# Shaping an antibody interface against Xenorhabdus Cro

The starting design is an antibody Fv set against a largely helical face of Cro, a modular protein from Xenorhabdus. The target sequence may represent one domain.

Target: MTISDIVIAVVLEKGTNEKQCNKKVIDIAGSQAKLAQVLGCAQSLISAWLYGKKRVSVSRVPDIVVFSNGVVQTHELRPDLPTVF

Starting design: VH: QVQLVQSGAEVKKPGSSVKVSCKASGGSSDNYIISWVRQAPGQGLEWMGGILMSLGAANYAQKFQGRVTITADESTSTAYMELSSLRSEDTAVYYCARIDLGGPPRFALRIWGQGTMVTVSS VL: DIQMTQSPSTLSASVGDRVTITCRASQSIYNRLAWYQQKPGKAPKLLIYKASNLESGVPSRFSGSGSGTEFTLTISSLQPDDFATYYCQQEFNARLTFGGGTKVEIK

This is the structural model for those sequences.
Amino acid sequence: MTISDIVIAVVLEKGTNEKQCNKKVIDIAGSQAKLAQVLGCAQSLISAWLYGKKRVSVSRVPDIVVFSNGVVQTHELRPDLPTVF
Amino acid sequence: QVQLVQSGAEVKKPGSSVKVSCKASGGSSDNYIISWVRQAPGQGLEWMGGILMSLGAANYAQKFQGRVTITADESTSTAYMELSSLRSEDTAVYYCARIDLGGPPRFALRIWGQGTMVTVSS
Amino acid sequence: DIQMTQSPSTLSASVGDRVTITCRASQSIYNRLAWYQQKPGKAPKLLIYKASNLESGVPSRFSGSGSGTEFTLTISSLQPDDFATYYCQQEFNARLTFGGGTKVEIK
Repeated sequence: MTISDIVIAVVLEKGTNEKQCNKKVIDIAGSQAKLAQVLGCAQSLISAWLYGKKRVSVSRVPDIVVFSNGVVQTHELRPDLPTVF
Repeated sequence: QVQLVQSGAEVKKPGSSVKVSCKASGGSSDNYIISWVRQAPGQGLEWMGGILMSLGAANYAQKFQGRVTITADESTSTAYMELSSLRSEDTAVYYCARIDLGGPPRFALRIWGQGTMVTVSS
Repeated sequence: DIQMTQSPSTLSASVGDRVTITCRASQSIYNRLAWYQQKPGKAPKLLIYKASNLESGVPSRFSGSGSGTEFTLTISSLQPDDFATYYCQQEFNARLTFGGGTKVEIK
């Protein structure tokens, strides 16, 4: 088990919600602007994810998983869609 | 543009370990992933694992779990792959390759090192 | 891990031929597939990412298609520079996997 696996497990145990997971993704990128650049989208979309105004799009979930090198998992980003990925 | 430069060829005995370095130079300082891919003579490409440079967070192929250790020194933009308990079957060219997280969102292995030949023989 | 099955393993063709290479995933990977070209003694070169997007500098005779579990790489009119080995690779999750490769040889 890597340190990253331990961090993910601890976050999930403390009742992590989508908003906390989205903040973790932004922190990995370094900023909302950098994450928007990585994903090829507007920064306002990243802000909408952070403040709970929109869910992460299904089409972007694999990009985030790969971008994070697996630190962030599909079920953390879209817990409502456990069988889609 | 970004270049990946790997350490030189190595000849090793069975049971020993090898550590190959991969240094990124030129280009952006944005976050990136370094993957390690090997290719035995006449064989296909085999992903071994990768590391997210900013966090030192490594991920491994199941086949290599327990034998491979991938580490990073972000201050020198260098990743390392160490393979232990070497066997003759580990004779291969070892490549590092980079997923560029600062450019267009392709998430593919766009930039490759020159390869490091590792020969395991008694 | 997601298995990638590539066919054929070897293909003989002449300059000017239309060449099609197939890659199949063991589960849906949406459009998260890359294609690489490799020549002897050289590192692989990215051709196509996200199933159908041509990497900068890659000739337009190369195209990719497919989604879900089935993907194709097509070379519309084979050129002498295209005799090489081609690999598919899934980029759907962080545990990357490659297909077994397709060697395109001169007939």

All structures and binding effects here are computed, not measured. Numbering is sequential along each chain, and residues without a chain label belong to Cro.

Heavy-chain CDR-H1 and CDR-H2 reach Ile28 and Asn69, while CDR-H3 lies across Val38, Leu39, Val66 and Phe67. The light chain covers Pro62 and Phe85, and light-chain Arg32 and Lys50 form salt bridges with Asp63. Each design is compared with the parent sequence, the best one so far.

## Design 1

Heavy-chain Asn31, hydrogen-bonded to the Ile28 backbone, becomes Tyr. Heavy-chain Phe107, packed against Val38, Asp63 and Val66, becomes Gly. Predicted binding is stronger, and both replacements are kept.

Heavy-chain Tyr31 bonds to the Ala29 backbone and packs against Ala29, Val38 and Phe67. Heavy-chain Pro105 now meets Val38 and Asp63, perhaps using the vacated space. Either replacement could explain the gain.

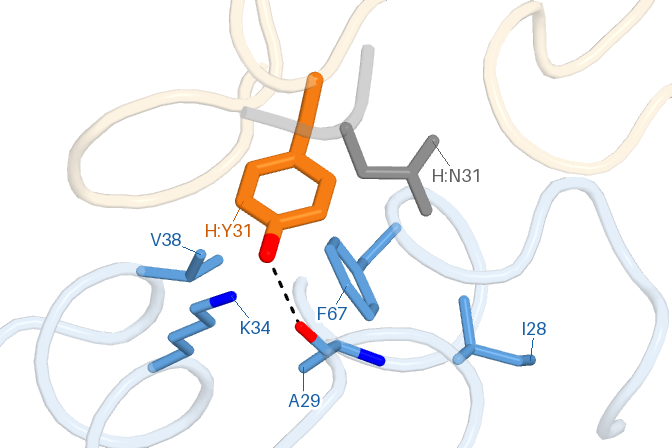
Heavy-chain Asn31 to Tyr near Ala29, Val38 and Phe67, with the old side chain gray, the new orange and target residues blue. Dashes in these pictures mark polar contacts in a single prediction; some don't hold up in repeat predictions, and the text doesn't count them.

## Design 2

Heavy-chain Gly107 becomes Leu and light-chain Glu91 becomes Met; both originals only graze Val66. The pair impairs predicted binding and is dropped.

The leucine reaches Asp63 and the methionine Val66, but heavy-chain Tyr31, Leu101 and Pro105 lose hydrophobic contacts. The added bulk may displace better packing.

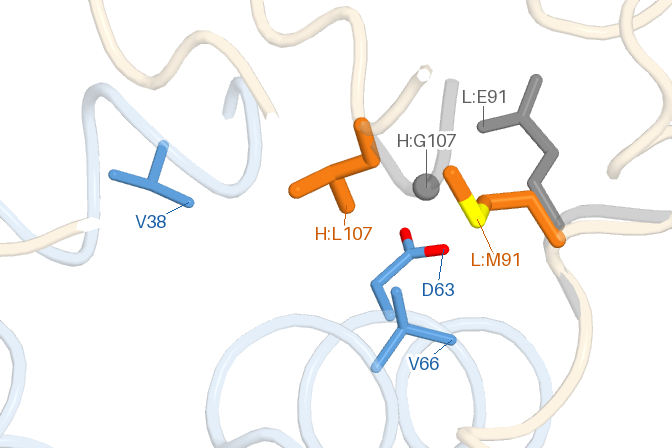
Heavy-chain Gly107 to Leu and light-chain Glu91 to Met near Asp63 and Val66.

## Design 3

Heavy-chain Leu55, now only brushing Ile28, becomes His. The model shows a gain in affinity, and this becomes the parent sequence.

The histidine packs against Ile28. Its flat, partly polar ring may suit this edge of the site better than a branched aliphatic group.

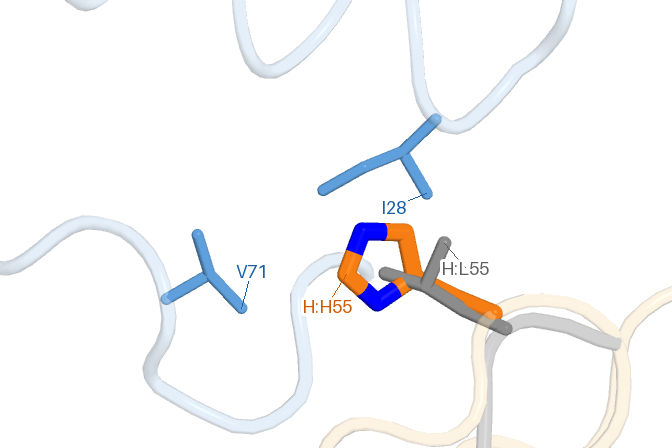
Heavy-chain Leu55 to His near Ile28 and Val71.

## Design 4

Heavy-chain Tyr31, lying against Ala29, Val38 and Phe67, becomes Arg. Light-chain Gln27 to Leu and Tyr30 to Gly alter residues that skim Phe85, and light-chain Ala94 to Leu alters a contact with Asn69. The set appears highly unfavorable to predicted binding and is discarded.

No reliable pose emerges. Putting a charge against a hydrophobic patch may contribute, but the replacements cannot be separated.

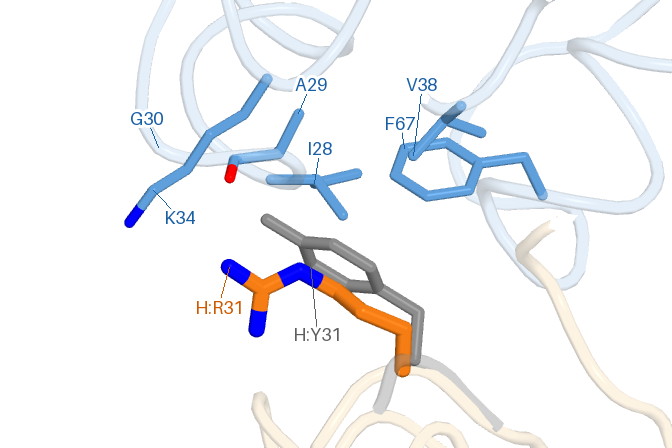
Heavy-chain Tyr31 to Arg, overlaid on the parent pose near Ala29, Val38 and Phe67.

## Design 5

Heavy-chain Ile51, grazing Asn69, becomes Leu. Heavy-chain Gly103, backbone-bonded to Val38, becomes Ser, and heavy-chain Pro104, against Leu39, becomes Thr. Light-chain Phe92, against Pro62 and Phe85, becomes Leu. Together they are expected to weaken binding, so the parent sequence stands.

The backbone bond passes to the threonine, but packing on Leu39 at that position goes. Light-chain Leu92 keeps Pro62 and loses Phe85. Reduced hydrophobic coverage is a plausible cause.

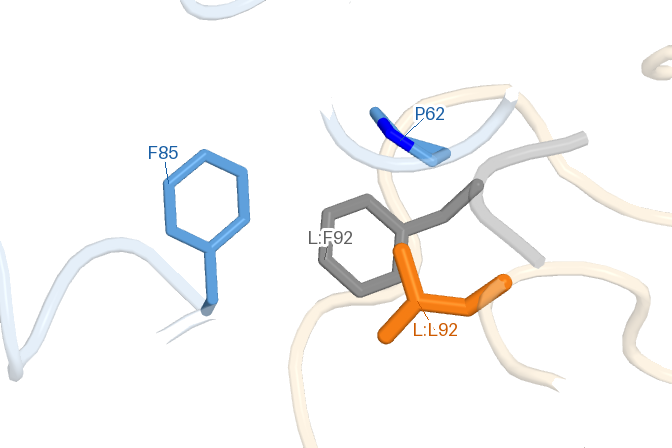
Light-chain Phe92 to Leu near Pro62 and Phe85.

## Design 6

Light-chain Asn93, in marginal contact with Val65 and Val66, becomes Gly. Predicted binding is far weaker, and the asparagine stays.

The complex cannot be placed with confidence. Such slight contacts do not explain the loss; glycine may loosen CDR-L3.

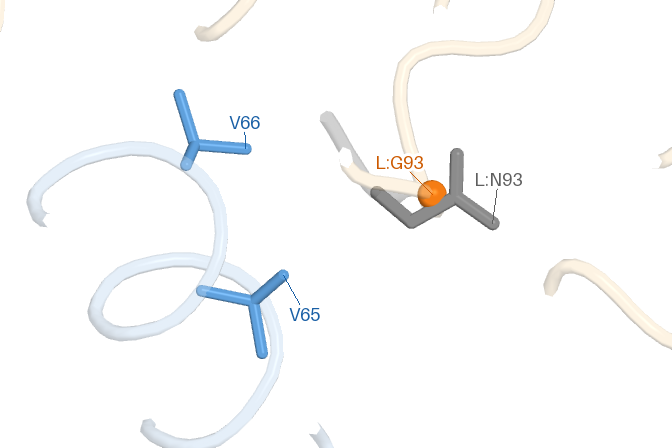
Light-chain Asn93 to Gly near Val65 and Val66.

## Design 7

Heavy-chain Arg106, which just reaches Val66, becomes Gly. This severely impairs modelled binding and is not kept.

The glycine has no lasting contact. Heavy-chain Gly103 loses its bond to Val38, and heavy-chain Pro105 leaves Val38 and Leu39. Extra backbone freedom probably unsettles the neighboring part of CDR-H3.

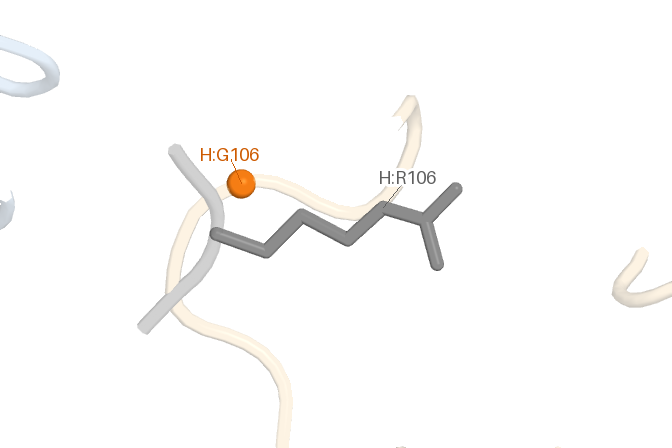
Heavy-chain Arg106 to Gly, with no target residue close enough to draw.

## Design 8

Heavy-chain Tyr31, on Ala29, Val38 and Phe67, becomes His. Light-chain Arg32, packed on Pro62 and paired with Asp63, becomes Gly. The design shows a large predicted loss in affinity and is set aside.

No dependable pose is found. Shrinking the ring while removing a salt-bridging side chain may weaken both chains' hold.

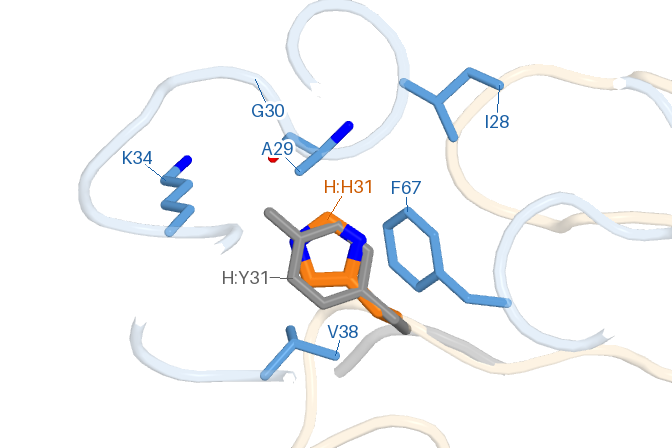
Heavy-chain Tyr31 to His near Ala29, Val38 and Phe67.

## Design 9

Heavy-chain Pro105, nestled against Val38, Leu39, Asp63 and Phe67, becomes Gly. The replacement seems unfavorable in the model, and proline is retained.

Glycine makes no steady contact, and the loop's backbone bond to Val38 disappears. Heavy-chain Arg106 gains a salt bridge to Asp63, apparently too little to offset proline's packing and rigidity.

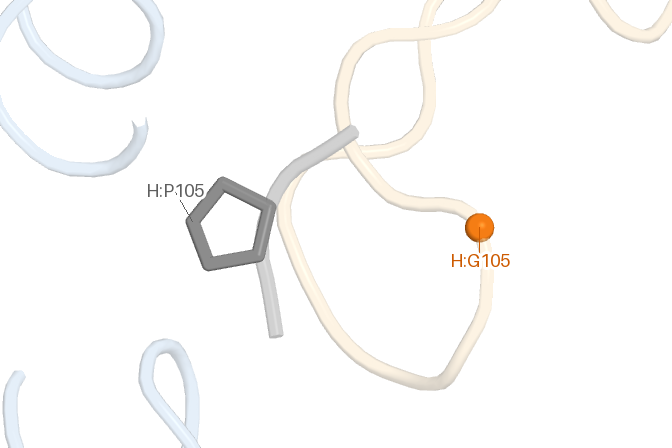
Heavy-chain Pro105 to Gly, with no target residue close enough to draw.

## Design 10

Heavy-chain Pro105, in the same niche, becomes Arg, while light-chain Arg32, on Pro62 and Asp63, becomes Met. The prediction is that these greatly weaken binding, and neither is kept.

The pose is uncertain. A long, charged side chain probably fits proline's mostly nonpolar niche poorly, and methionine cannot form a salt bridge.

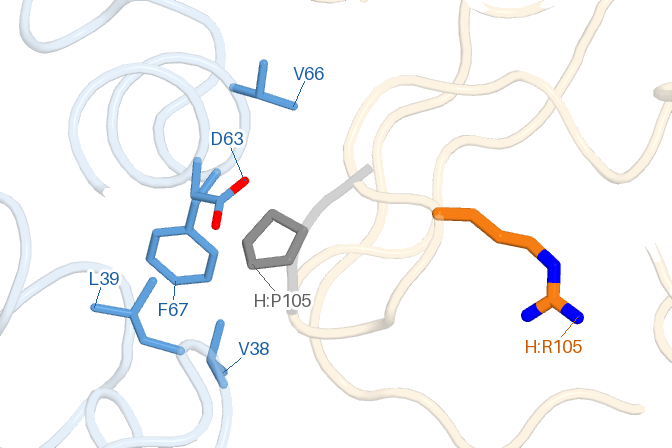
Heavy-chain Pro105 to Arg, overlaid on the parent pose near Val38, Leu39, Asp63 and Phe67.

## Design 11

Heavy-chain Ala57, whose backbone bonds to Asn69, becomes Ser. Heavy-chain Leu109, without a persistent target contact, becomes Met. Computed binding is stronger, and both enter the parent sequence.

Serine keeps the same bond and methionine stays clear of the target, so the contacts leave this gain unexplained.

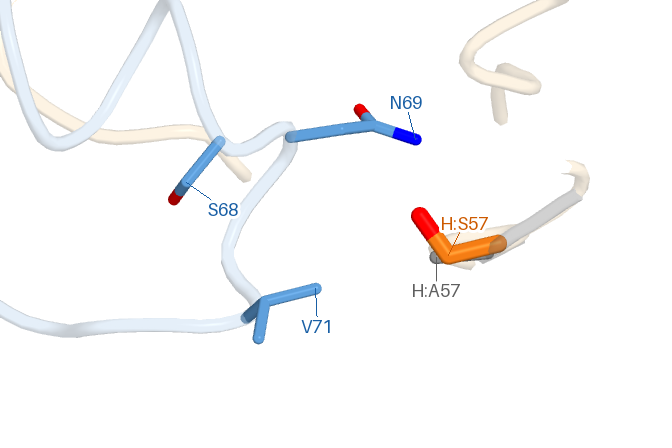
Heavy-chain Ala57 to Ser near Ser68, Asn69 and Val71.

## Design 12

Heavy-chain Gly107, barely reaching Val66, becomes Lys. This sharply impairs predicted binding, so glycine remains.

Lysine packs against Asp63 and Val66, but heavy-chain Leu101 loses Val66, and CDR-H3 loses both packing and its backbone bond at Val38. This single replacement supports the inference that a large side chain here crowds out its neighbors.

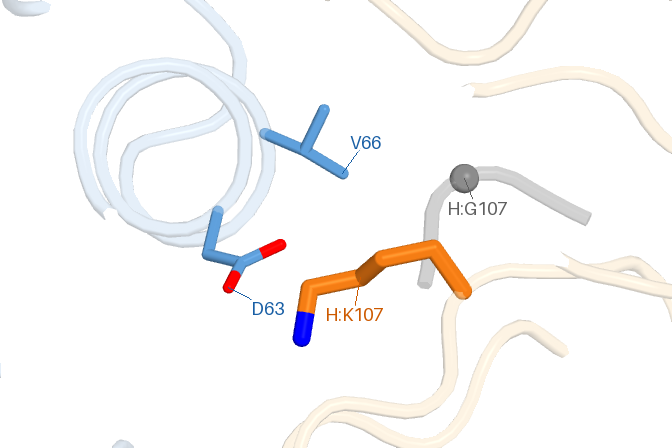
Heavy-chain Gly107 to Lys near Asp63 and Val66.

## Design 13

Heavy-chain Gly103, backbone-bonded to Val38, becomes Tyr. Heavy-chain Pro104, now skimming Val38, Leu39 and Asp63, becomes Met, and heavy-chain Arg106, grazing Val66, becomes Ala. Light-chain Leu96, with no stable contact, becomes Tyr. The model shows a gain in affinity, and all are carried forward.

The methionine takes over the Val38 bond and packs on Leu39, while the other new residues touch only lightly. Heavy-chain Asn59 gains a bond to the Asn69 backbone, and light-chain Ala94 meets Val65. No replacement can be credited alone, but heavy-chain position 106 evidently does not need a charge here.

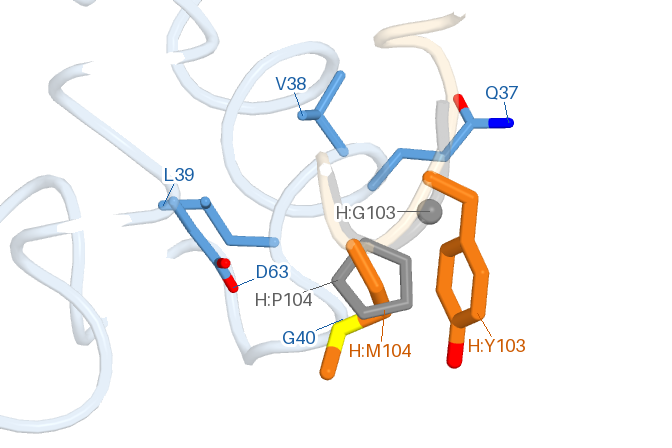
Heavy-chain Pro104 to Met and Gly103 to Tyr near Gln37, Val38, Leu39 and Gly40.

## Design 14

Heavy-chain Gly50 and Asn59, both hydrogen-bonded to Asn69, each become Phe. The pair appears strongly unfavorable to computed binding and is dropped.

No convincing pose results. The rings probably crowd the space around Asn69, and phenylalanine's side chain cannot hydrogen-bond as asparagine's does.

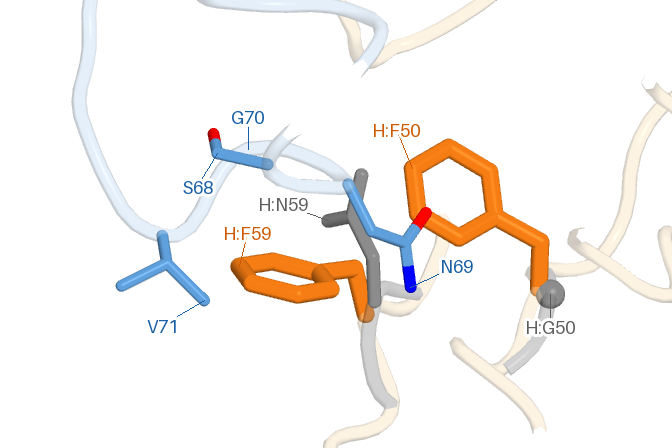
Heavy-chain Gly50 to Phe and Asn59 to Phe, overlaid on the parent pose near Ser68, Asn69 and Gly70.

## Design 15

Heavy-chain Leu52, against Asn69, becomes Val, and heavy-chain Leu101, against Val66 and Phe67, becomes Thr. These are expected to weaken binding, and the leucines stay.

Both new residues keep the same partners, although heavy-chain Tyr31 loses Val38. Shorter side chains may fill the space less well, and threonine brings a hydroxyl to a nonpolar surface.

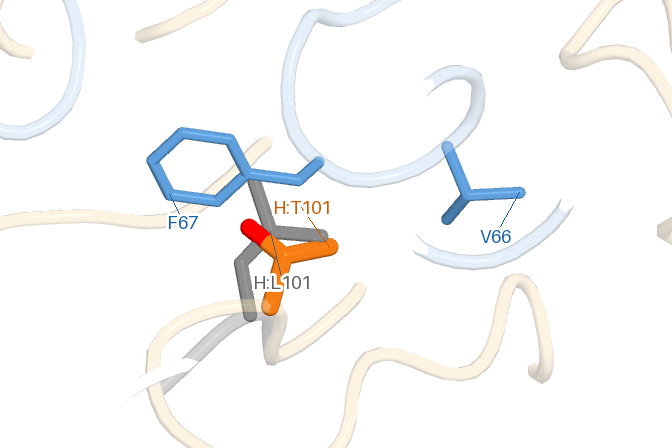
Heavy-chain Leu101 to Thr near Val66 and Phe67.

## Design 16

Heavy-chain His55, on Ile28, returns to Leu, and heavy-chain Ala106, brushing Val66, becomes Gly. Predicted binding is weaker, leaving the parent sequence unchanged.

Both keep their contacts, but heavy-chain Tyr31 trades Val38 for Lys34. The result agrees with the preference for histidine in Design 3 and the cost of glycine in Design 7.

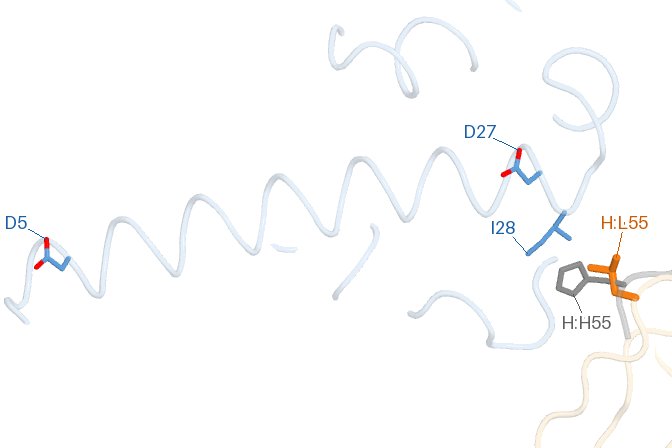
Heavy-chain His55 to Leu near Asp27 and Ile28.

## Design 17

Heavy-chain Tyr31, on Ala29, Val38 and Phe67, becomes Asp. Light-chain Arg32, on Pro62 and Asp63, becomes Lys. The combination greatly impairs modelled binding and is discarded.

Lysine preserves the salt bridge, whereas aspartate makes no lasting contact, and interactions with Asn69 and Val66 fade elsewhere. Losing the aromatic ring is the likelier cause, though it is not isolated.

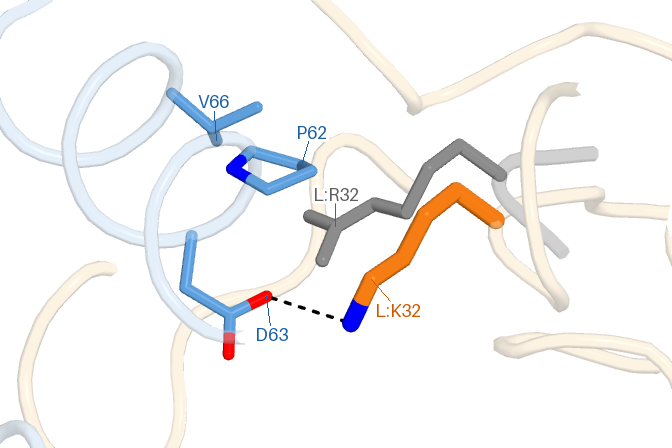
Light-chain Arg32 to Lys near Pro62, Asp63 and Val66.

## Design 18

Heavy-chain Tyr103, skimming Gln37, Val38 and Gly40, becomes Trp. Light-chain Arg32, on Pro62 and Asp63, becomes His. The design shows a large predicted loss in affinity and is not adopted.

Tryptophan touches as lightly as tyrosine did. Histidine keeps Pro62 but loses the salt bridge, probably being too short and mostly uncharged. That loss may matter most, though tryptophan could contribute.

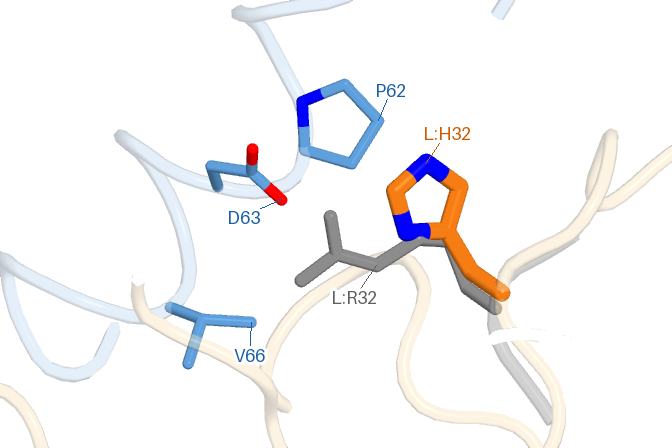
Light-chain Arg32 to His near Pro62, Asp63 and Val66.

## What the target favors

Design 13 is the best overall, with a confidently modelled interface and far stronger predicted binding than the start. It carries heavy-chain Tyr31, His55, Ser57, Tyr103, Met104, Ala106, Gly107 and Met109, plus light-chain Tyr96.

Final design: VH: QVQLVQSGAEVKKPGSSVKVSCKASGGSSDYYIISWVRQAPGQGLEWMGGILMSHGSANYAQKFQGRVTITADESTSTAYMELSSLRSEDTAVYYCARIDLGYMPAGAMRIWGQGTMVTVSS VL: DIQMTQSPSTLSASVGDRVTITCRASQSIYNRLAWYQQKPGKAPKLLIYKASNLESGVPSRFSGSGSGTEFTLTISSLQPDDFATYYCQQEFNARYTFGGGTKVEIK

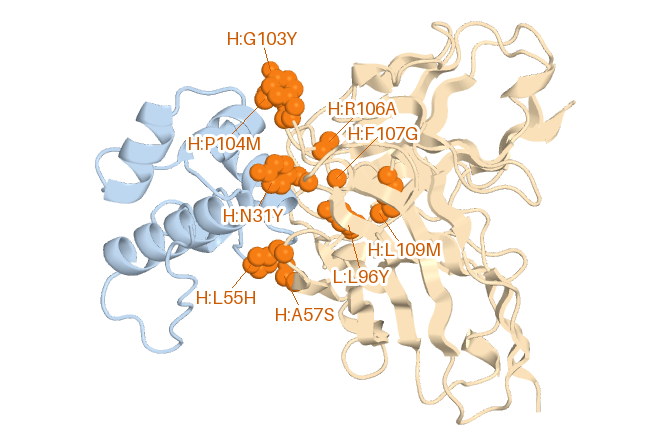
The final complex, with the target pale blue, the binder pale orange and side chains that differ from the start as orange spheres.

The predictions favor close nonpolar packing over Val38, Leu39, Val66 and Phe67. Heavy-chain Tyr31 supplies a large ring with a hydrogen-bonding tip, Leu101 and Met104 supply aliphatic surface, and Pro105 supplies a compact, rigid contact. Nearby, Ile28 prefers histidine to leucine at heavy-chain position 55.

Asn69 is best met by small or polar residues, as in heavy-chain Gly50, Ser57 and Asn59. Asp63 appears to want positive partners, provided by light-chain Arg32 and Lys50, while aromatic light-chain Phe92 covers Pro62, Thr74 and Phe85.

The predictions disfavor bulk at heavy-chain position 107, and glycine at heavy-chain positions 105 and 106 or light-chain position 93. Less certainly, because these replacements come in combinations, they argue against large rings beside Asn69 and against giving up heavy-chain Tyr31 or light-chain Arg32.